Nanobody design against an Opitutae FCP1 homology domain

The target is an FCP1 homology domain-containing protein from an Opitutae bacterium, possibly just one domain of it. The site is mainly a helical face and the loop that follows it. The binder is a nanobody, numbered sequentially along its chain rather than by an antibody scheme. All structures and effects on binding here are computed predictions, not measurements.

Target sequence: MGKLVTFDFDDTLTLPIKDAEGFWVSGGSVPNEKTIATMKEISARGHEIAIVTSRICTEGSKSRINMFVMEHELPVERDTMFTNKEWKADVLEEMGSVLHFDDDKEELERIEAKGISVVEVPHPPGPRR

Starting nanobody: DVQLQESGGGSVQAGGSLTLSCTASGLVSRIFMTGWYRQAPGKERELIATITRRGVITYKDSVQGRFIITRDNTGDNTKSTVTLQMNRLKPEDTAVYYCNTLDIGRPGSTWGQGTRVTVSS

The two are predicted to dock like this:
Amino acid sequence: MGKLVTFDFDDTLTLPIKDAEGFWVSGGSVPNEKTIATMKEISARGHEIAIVTSRICTEGSKSRINMFVMEHELPVERDTMFTNKEWKADVLEEMGSVLHFDDDKEELERIEAKGISVVEVPHPPGPRR
Amino acid sequence: DVQLQESGGGSVQAGGSLTLSCTASGLVSRIFMTGWYRQAPGKERELIATITRRGVITYKDSVQGRFIITRDNTGDNTKSTVTLQMNRLKPEDTAVYYCNTLDIGRPGSTWGQGTRVTVSS
């Protein structure tokens, strides 16, 4: 039986953009192809995928994430879970996540303390969300 | 697999309305998300509206407030119909419209053949 594997959105499934002069482009991002490929491999092994984000659940955030999901053919099986700026660990425990991908070390420490395995997604620092 | 059929395209004057339909058949229980795309002449195909299995709807800003996506979940588990009601059409809405689905747990998407919409000024 497949397990639930969860992914953060910002700076995990996306990467920040810099302009030609090396400054971060506010509000811009590109797909993180490496993380997306890993997600697809995990799904192909029979595991369920879900996105869990600390974003506030607004129409704009739902639109951006769902458009991204469709455009990149992400193998998600449920709507994105929004924690609305709260820590993810309790939500992930309630969801039954066994493995979580995130870029935020403090999130990962809290999640690991619940007994959930974690993967830190590396990226350069980008604009705050 | 899922088989897709688009319909409802045609010609209309600016300000008019059209309703497009996307009928999916086959393994429709595997569909997580259905999206409408359009491709204007010489342009890239763009995603303009989505609806998930649980009814979460999103729209591209250019169609927000004018287009309405809905899904008919009634009846038989072998068919699913997603519609796009297009109101207050503008000449820039002229395009071939496609629907596509995202199946649960499988990579890849399923494309329909498209339906042409022409909006004259």

Every change is to the binder, and each variant is compared with the current lead, initially the starting nanobody.

The first variant combines F32→L, Y59→D, L102→G and S109→Y. F32 rests against target V76, E77 and R78, Y59 grazes target S63 and M67, L102 contacts target V69 and E73, and S109 hydrogen-bonds to that E73. Should the binder carry these changes, its predicted affinity falls sharply. No reliable pose emerges, and with so much altered, no single change can be blamed.

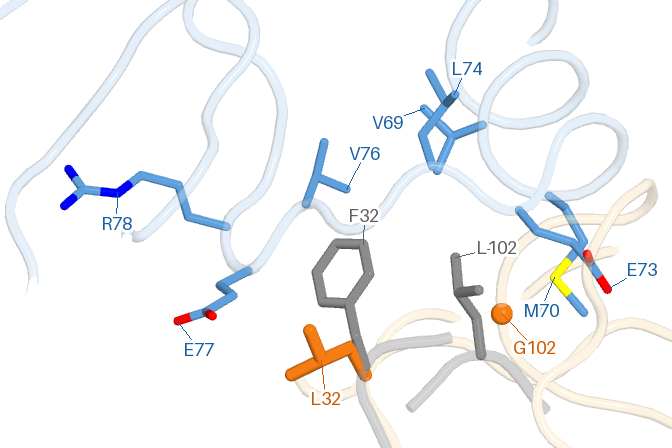
F32→L and L102→G overlaid on the lead's pose near target V69, E73 and V76–R78, with old side chains gray, new ones orange and target residues blue. Here and below, any dashes link polar atoms that lie close in one sampled model; only those that persist from model to model count as bonds in the text.

Next come I57→T and I104→L. I57 brushes target E59, and I104 lies against target E77. The variant shows essentially unchanged predicted binding and is not kept. T57 still brushes E59, while L104 reaches target P75 as well as E77, to no evident benefit.

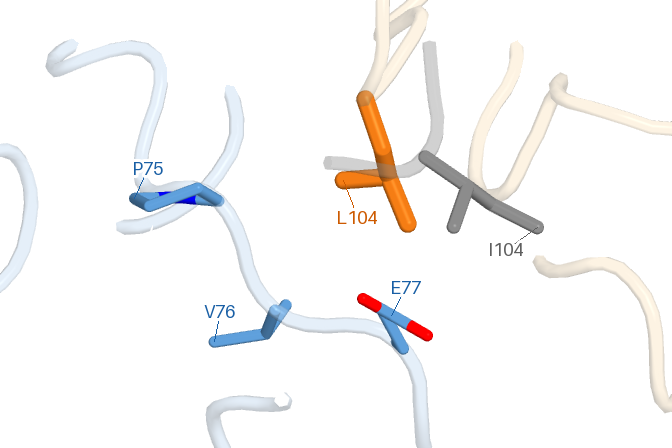
I104→L beside target P75, V76 and E77.

T52→N and S109→T alter the residues that hydrogen-bond to target D79 and E73, respectively. The resulting complex is likely far looser than with the current lead. Both replacements can still form hydrogen bonds, so geometry may be at issue, but there is no dependable pose to inspect.

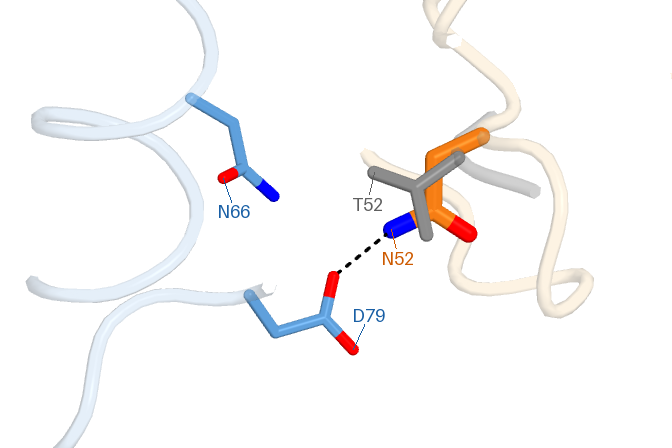
T52→N with target N66 and D79.

F32→M, by itself, replaces the CDR1 ring lying on target V76, E77 and R78. The modelled interaction loses much of its strength, and the binder's placement becomes uncertain. In this setting, a flexible chain may brace the target loop less well than a rigid ring.

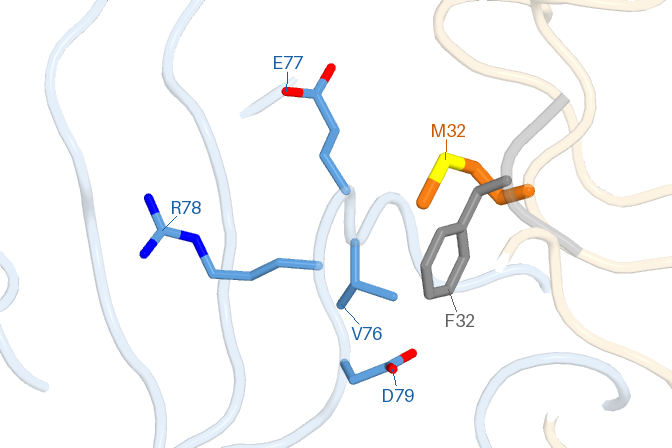
F32→M with target V76–D79.

Another variant joins F32→Y, T50→E, R53→D and G108→S. F32 sits on the target loop and T50 on target M70, while R53 and G108 skim target E77 and E73. With these changes, expected affinity drops steeply and no trustworthy pose remains. New negative charges near a methionine and an acidic loop are plausible causes, though neither is tested alone.

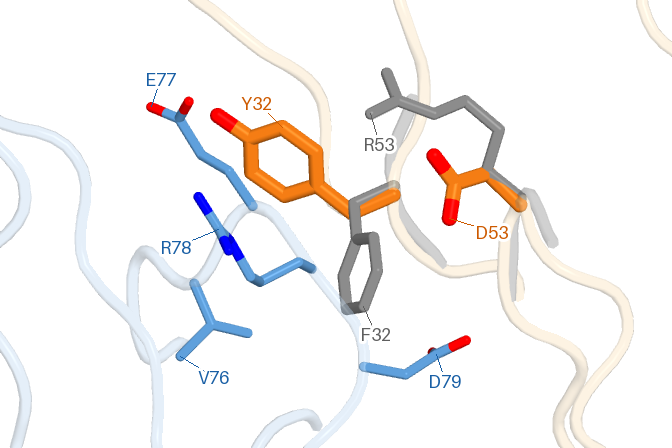
F32→Y and R53→D overlaid on the lead's pose near target V76–D79.

F32→S and L102→R replace hydrophobic side chains that cover target V76–R78 and target V69 and E73, respectively. This variant shows much poorer predicted binding. It has no settled pose, and the loss of nonpolar packing at either position could be responsible.

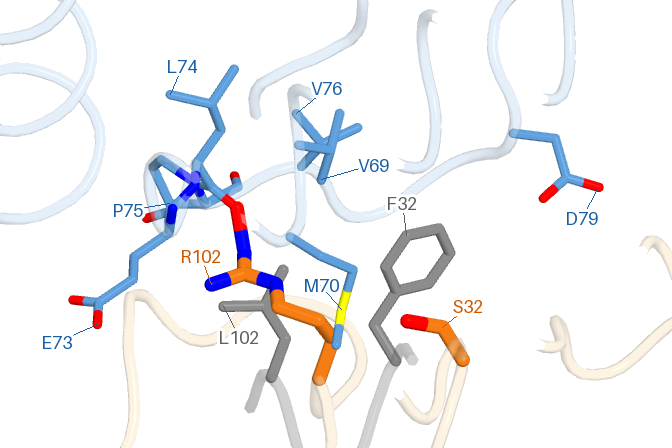
L102→R and F32→S with target V69, M70, E73–V76 and D79.

T50→G removes a CDR2 side chain that contacts target M70. The complex is likely much looser than with the current lead, and cannot be placed with confidence. Glycine probably leaves a gap beside the methionine, and may also make the binder's strand less stable.

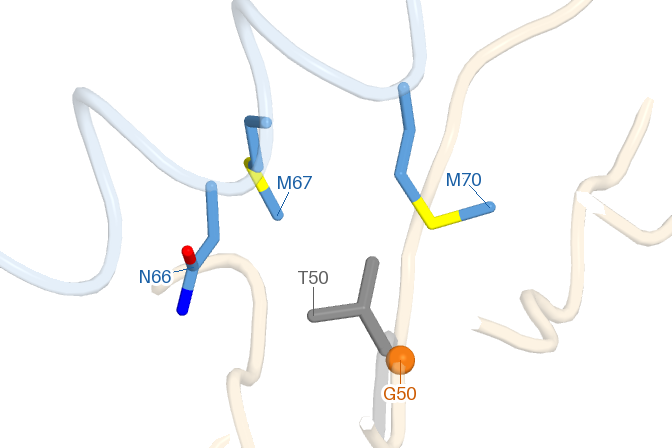
T50→G with target N66, M67 and M70.

P107→T changes a CDR3 residue with no lasting target contact. The computed interaction keeps about the same strength, and the lead stays. T107 also stays clear of the target. The backbone hydrogen bond from binder S109 to target E73 disappears, which suggests that it is dispensable.

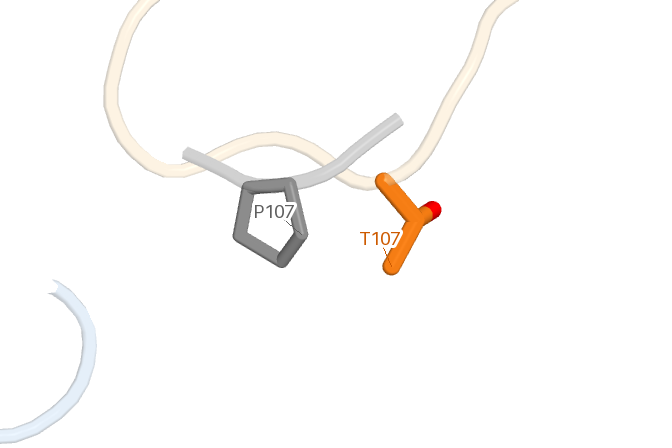
P107→T, with no target residue close enough to draw.

T101→K alters a residue that only grazes target M70. Should the binder carry it, predicted affinity falls a long way, with no credible pose. So slight a contact does not explain the loss, though a long, charged side chain might disturb the base of CDR3.

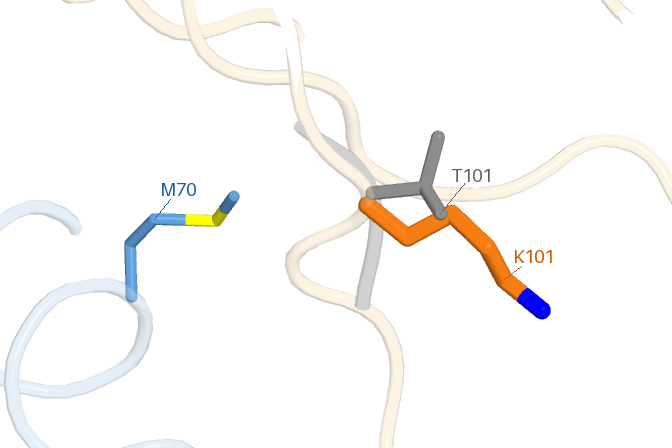
T101→K overlaid on the lead's pose near target M70.

G35→L adds a side chain at another position that just reaches target M70. The variant shows far poorer modelled binding. Its pose is unresolved, but leucine may crowd the space that the methionine needs.

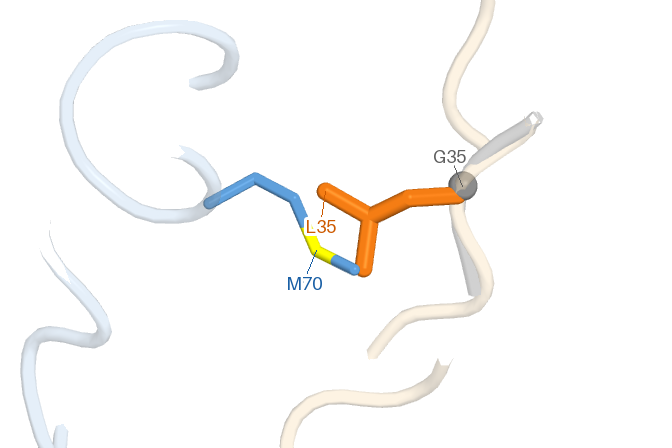
G35→L overlaid on the lead's pose near target M70.

V56→D comes with N100→I. V56 lies against target D79, and N100 makes faint contact with target M70. The complex is likely tighter, and this variant becomes the current lead. D56 forms a salt bridge with target K62, and I100 settles against M70. Binder R54 gains a salt bridge to D79, and binder T58 gains a hydrogen bond to target S63 and contact with target M67. Meanwhile binder F32, Y37 and T52 give up their respective links to target E77, M70 and D79. Better charge pairing and more nonpolar cover for the methionine could both contribute, but their shares are unknown.

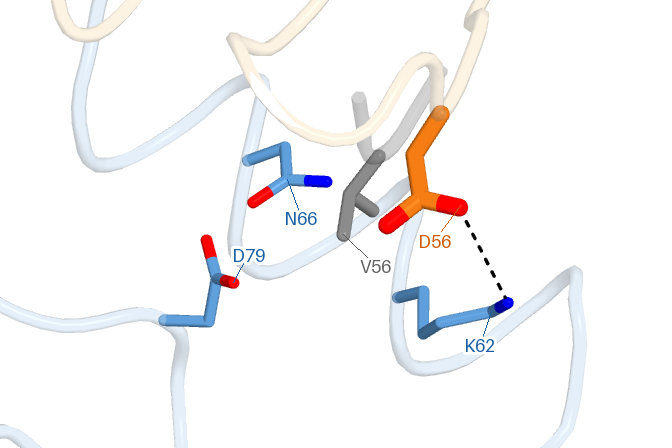
V56→D with target K62, N66 and D79.

T58→S trims a methyl group from the residue now hydrogen-bonded to target S63 and touching target M67. The predicted interaction gains strength over the current lead, and the change is carried forward. S58 keeps the same contacts, so they do not explain the gain. The smaller side chain may simply fit the helix more easily.

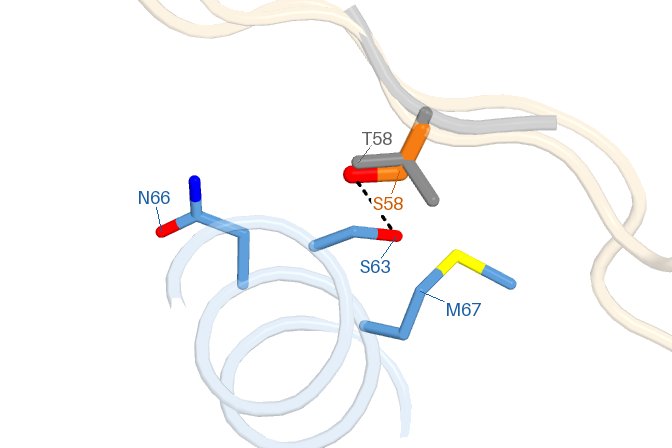
T58→S with target S63, N66 and M67.

The next variant carries F32→M, T50→V, D103→L and R106→M. F32 now touches target V76, R78 and D79, and T50 touches target M70. D103 has no persistent partner, and R106 skims target P75. With this set, expected affinity rises, and all four changes pass into the lead. M32 covers target V76–R78, V50 contacts both target M67 and M70, and binder R53 gains a salt bridge to D79. L103 and M106 remain peripheral. Valine keeps threonine's shape without its hydroxyl, which plausibly suits the methionines, but no change is isolated. F32→M fared badly alone in the starting design, so its effect appears to depend on its surroundings.

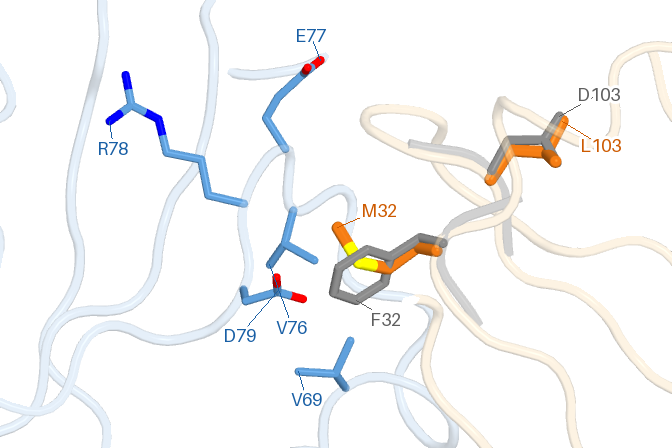
F32→M and D103→L with target V69 and V76–D79.

V50→M, R53→V, L102→Y and G108→N follow together. V50 contacts target M67 and M70, R53 pairs with target D79, L102 spans target V69, M70 and E73, and G108 brushes that E73. The variant shows much poorer predicted binding and is dropped. M50 adds contact with target N66, and N108 still only brushes E73. V53 loses the salt bridge, while Y102 leaves V69 and M70 and hydrogen-bonds to the backbone of target L74. Binder M32, T52 and S109 also lose some packing. The new contacts apparently cannot make up for the lost ones.

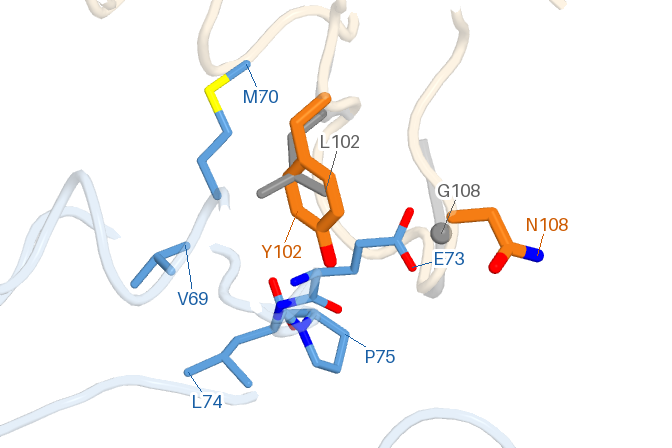
L102→Y and G108→N with target V69, M70 and E73–P75.

S109→T, this time alone, alters a residue that touches and hydrogen-bonds to target E73. The complex is likely no different in strength from the current lead's, and the change is not kept. T109 retains those contacts and adds a backbone hydrogen bond to E73. This tolerance points to T52→N as the trouble in the earlier pair, although the surrounding sequence has since changed.

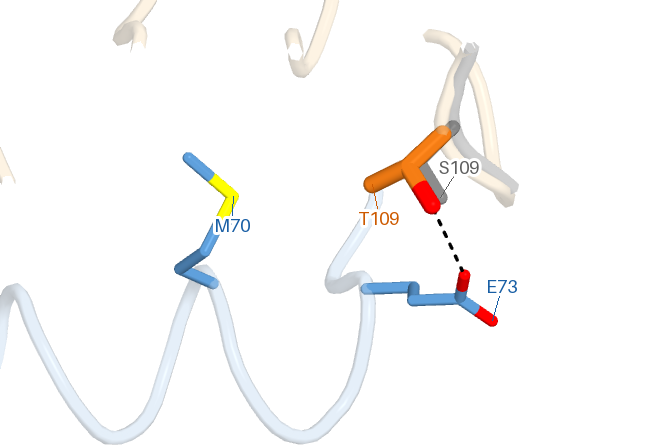
S109→T with target M70 and E73.

M106→R restores the original arginine at a position that skims target P75. The modelled interaction keeps roughly its strength, so the lead stands. R106 only grazes target E73 and P75, suggesting that R106→M contributed little to the earlier gain.

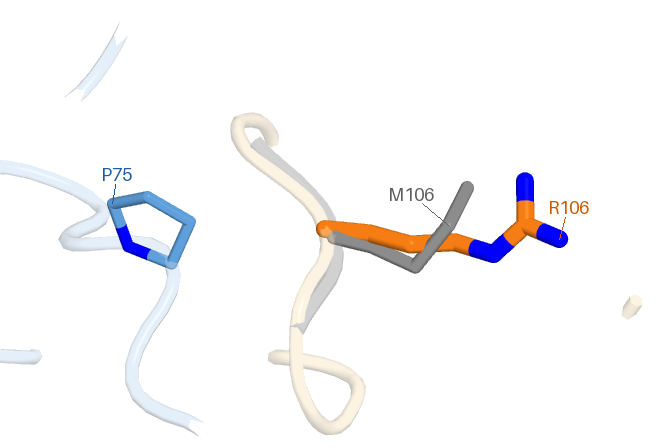
M106→R beside target P75.

The best design overall carries F32→M, T50→V, V56→D, T58→S, N100→I, D103→L and R106→M. It is predicted to bind far better than the start, with a confidently modelled interface.

Final nanobody: DVQLQESGGGSVQAGGSLTLSCTASGLVSRIMMTGWYRQAPGKERELIAVITRRGDISYKDSVQGRFIITRDNTGDNTKSTVTLQMNRLKPEDTAVYYCITLLIGMPGSTWGQGTRVTVSS

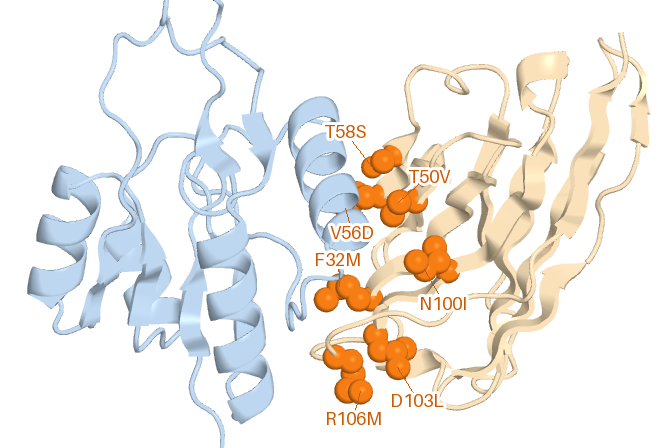
The whole final complex, with the target pale blue, the binder pale orange and side chains that differ from the start as orange spheres.

The predictions favor a nonpolar cradle for target M70 and its neighbors M67 and V69, built from binder M33, L47, V50, I100 and L102. Fit appears to matter: the best design has a compact branched side chain at binder position 50, glycine at 35 and threonine at 101. Along the target loop, it places hydrophobic side chains at binder positions 32 and 104, and binder G105 makes a backbone hydrogen bond with target V76.

Around this core, the predictions favor complementary charges, with binder D56 facing target K62, and binder R53 and R54 facing target D79. Small hydroxyl side chains suit the remaining polar contacts: serine at binder position 58 for target S63, and serine or threonine at 109 for target E73. Binder positions 57, 106 and 107 tolerate the replacements tried. The predictions argue against glycine at 50, leucine at 35 and lysine at 101. Less certainly, since these changes came in groups, they also argue against replacing binder T52, R53 or L102.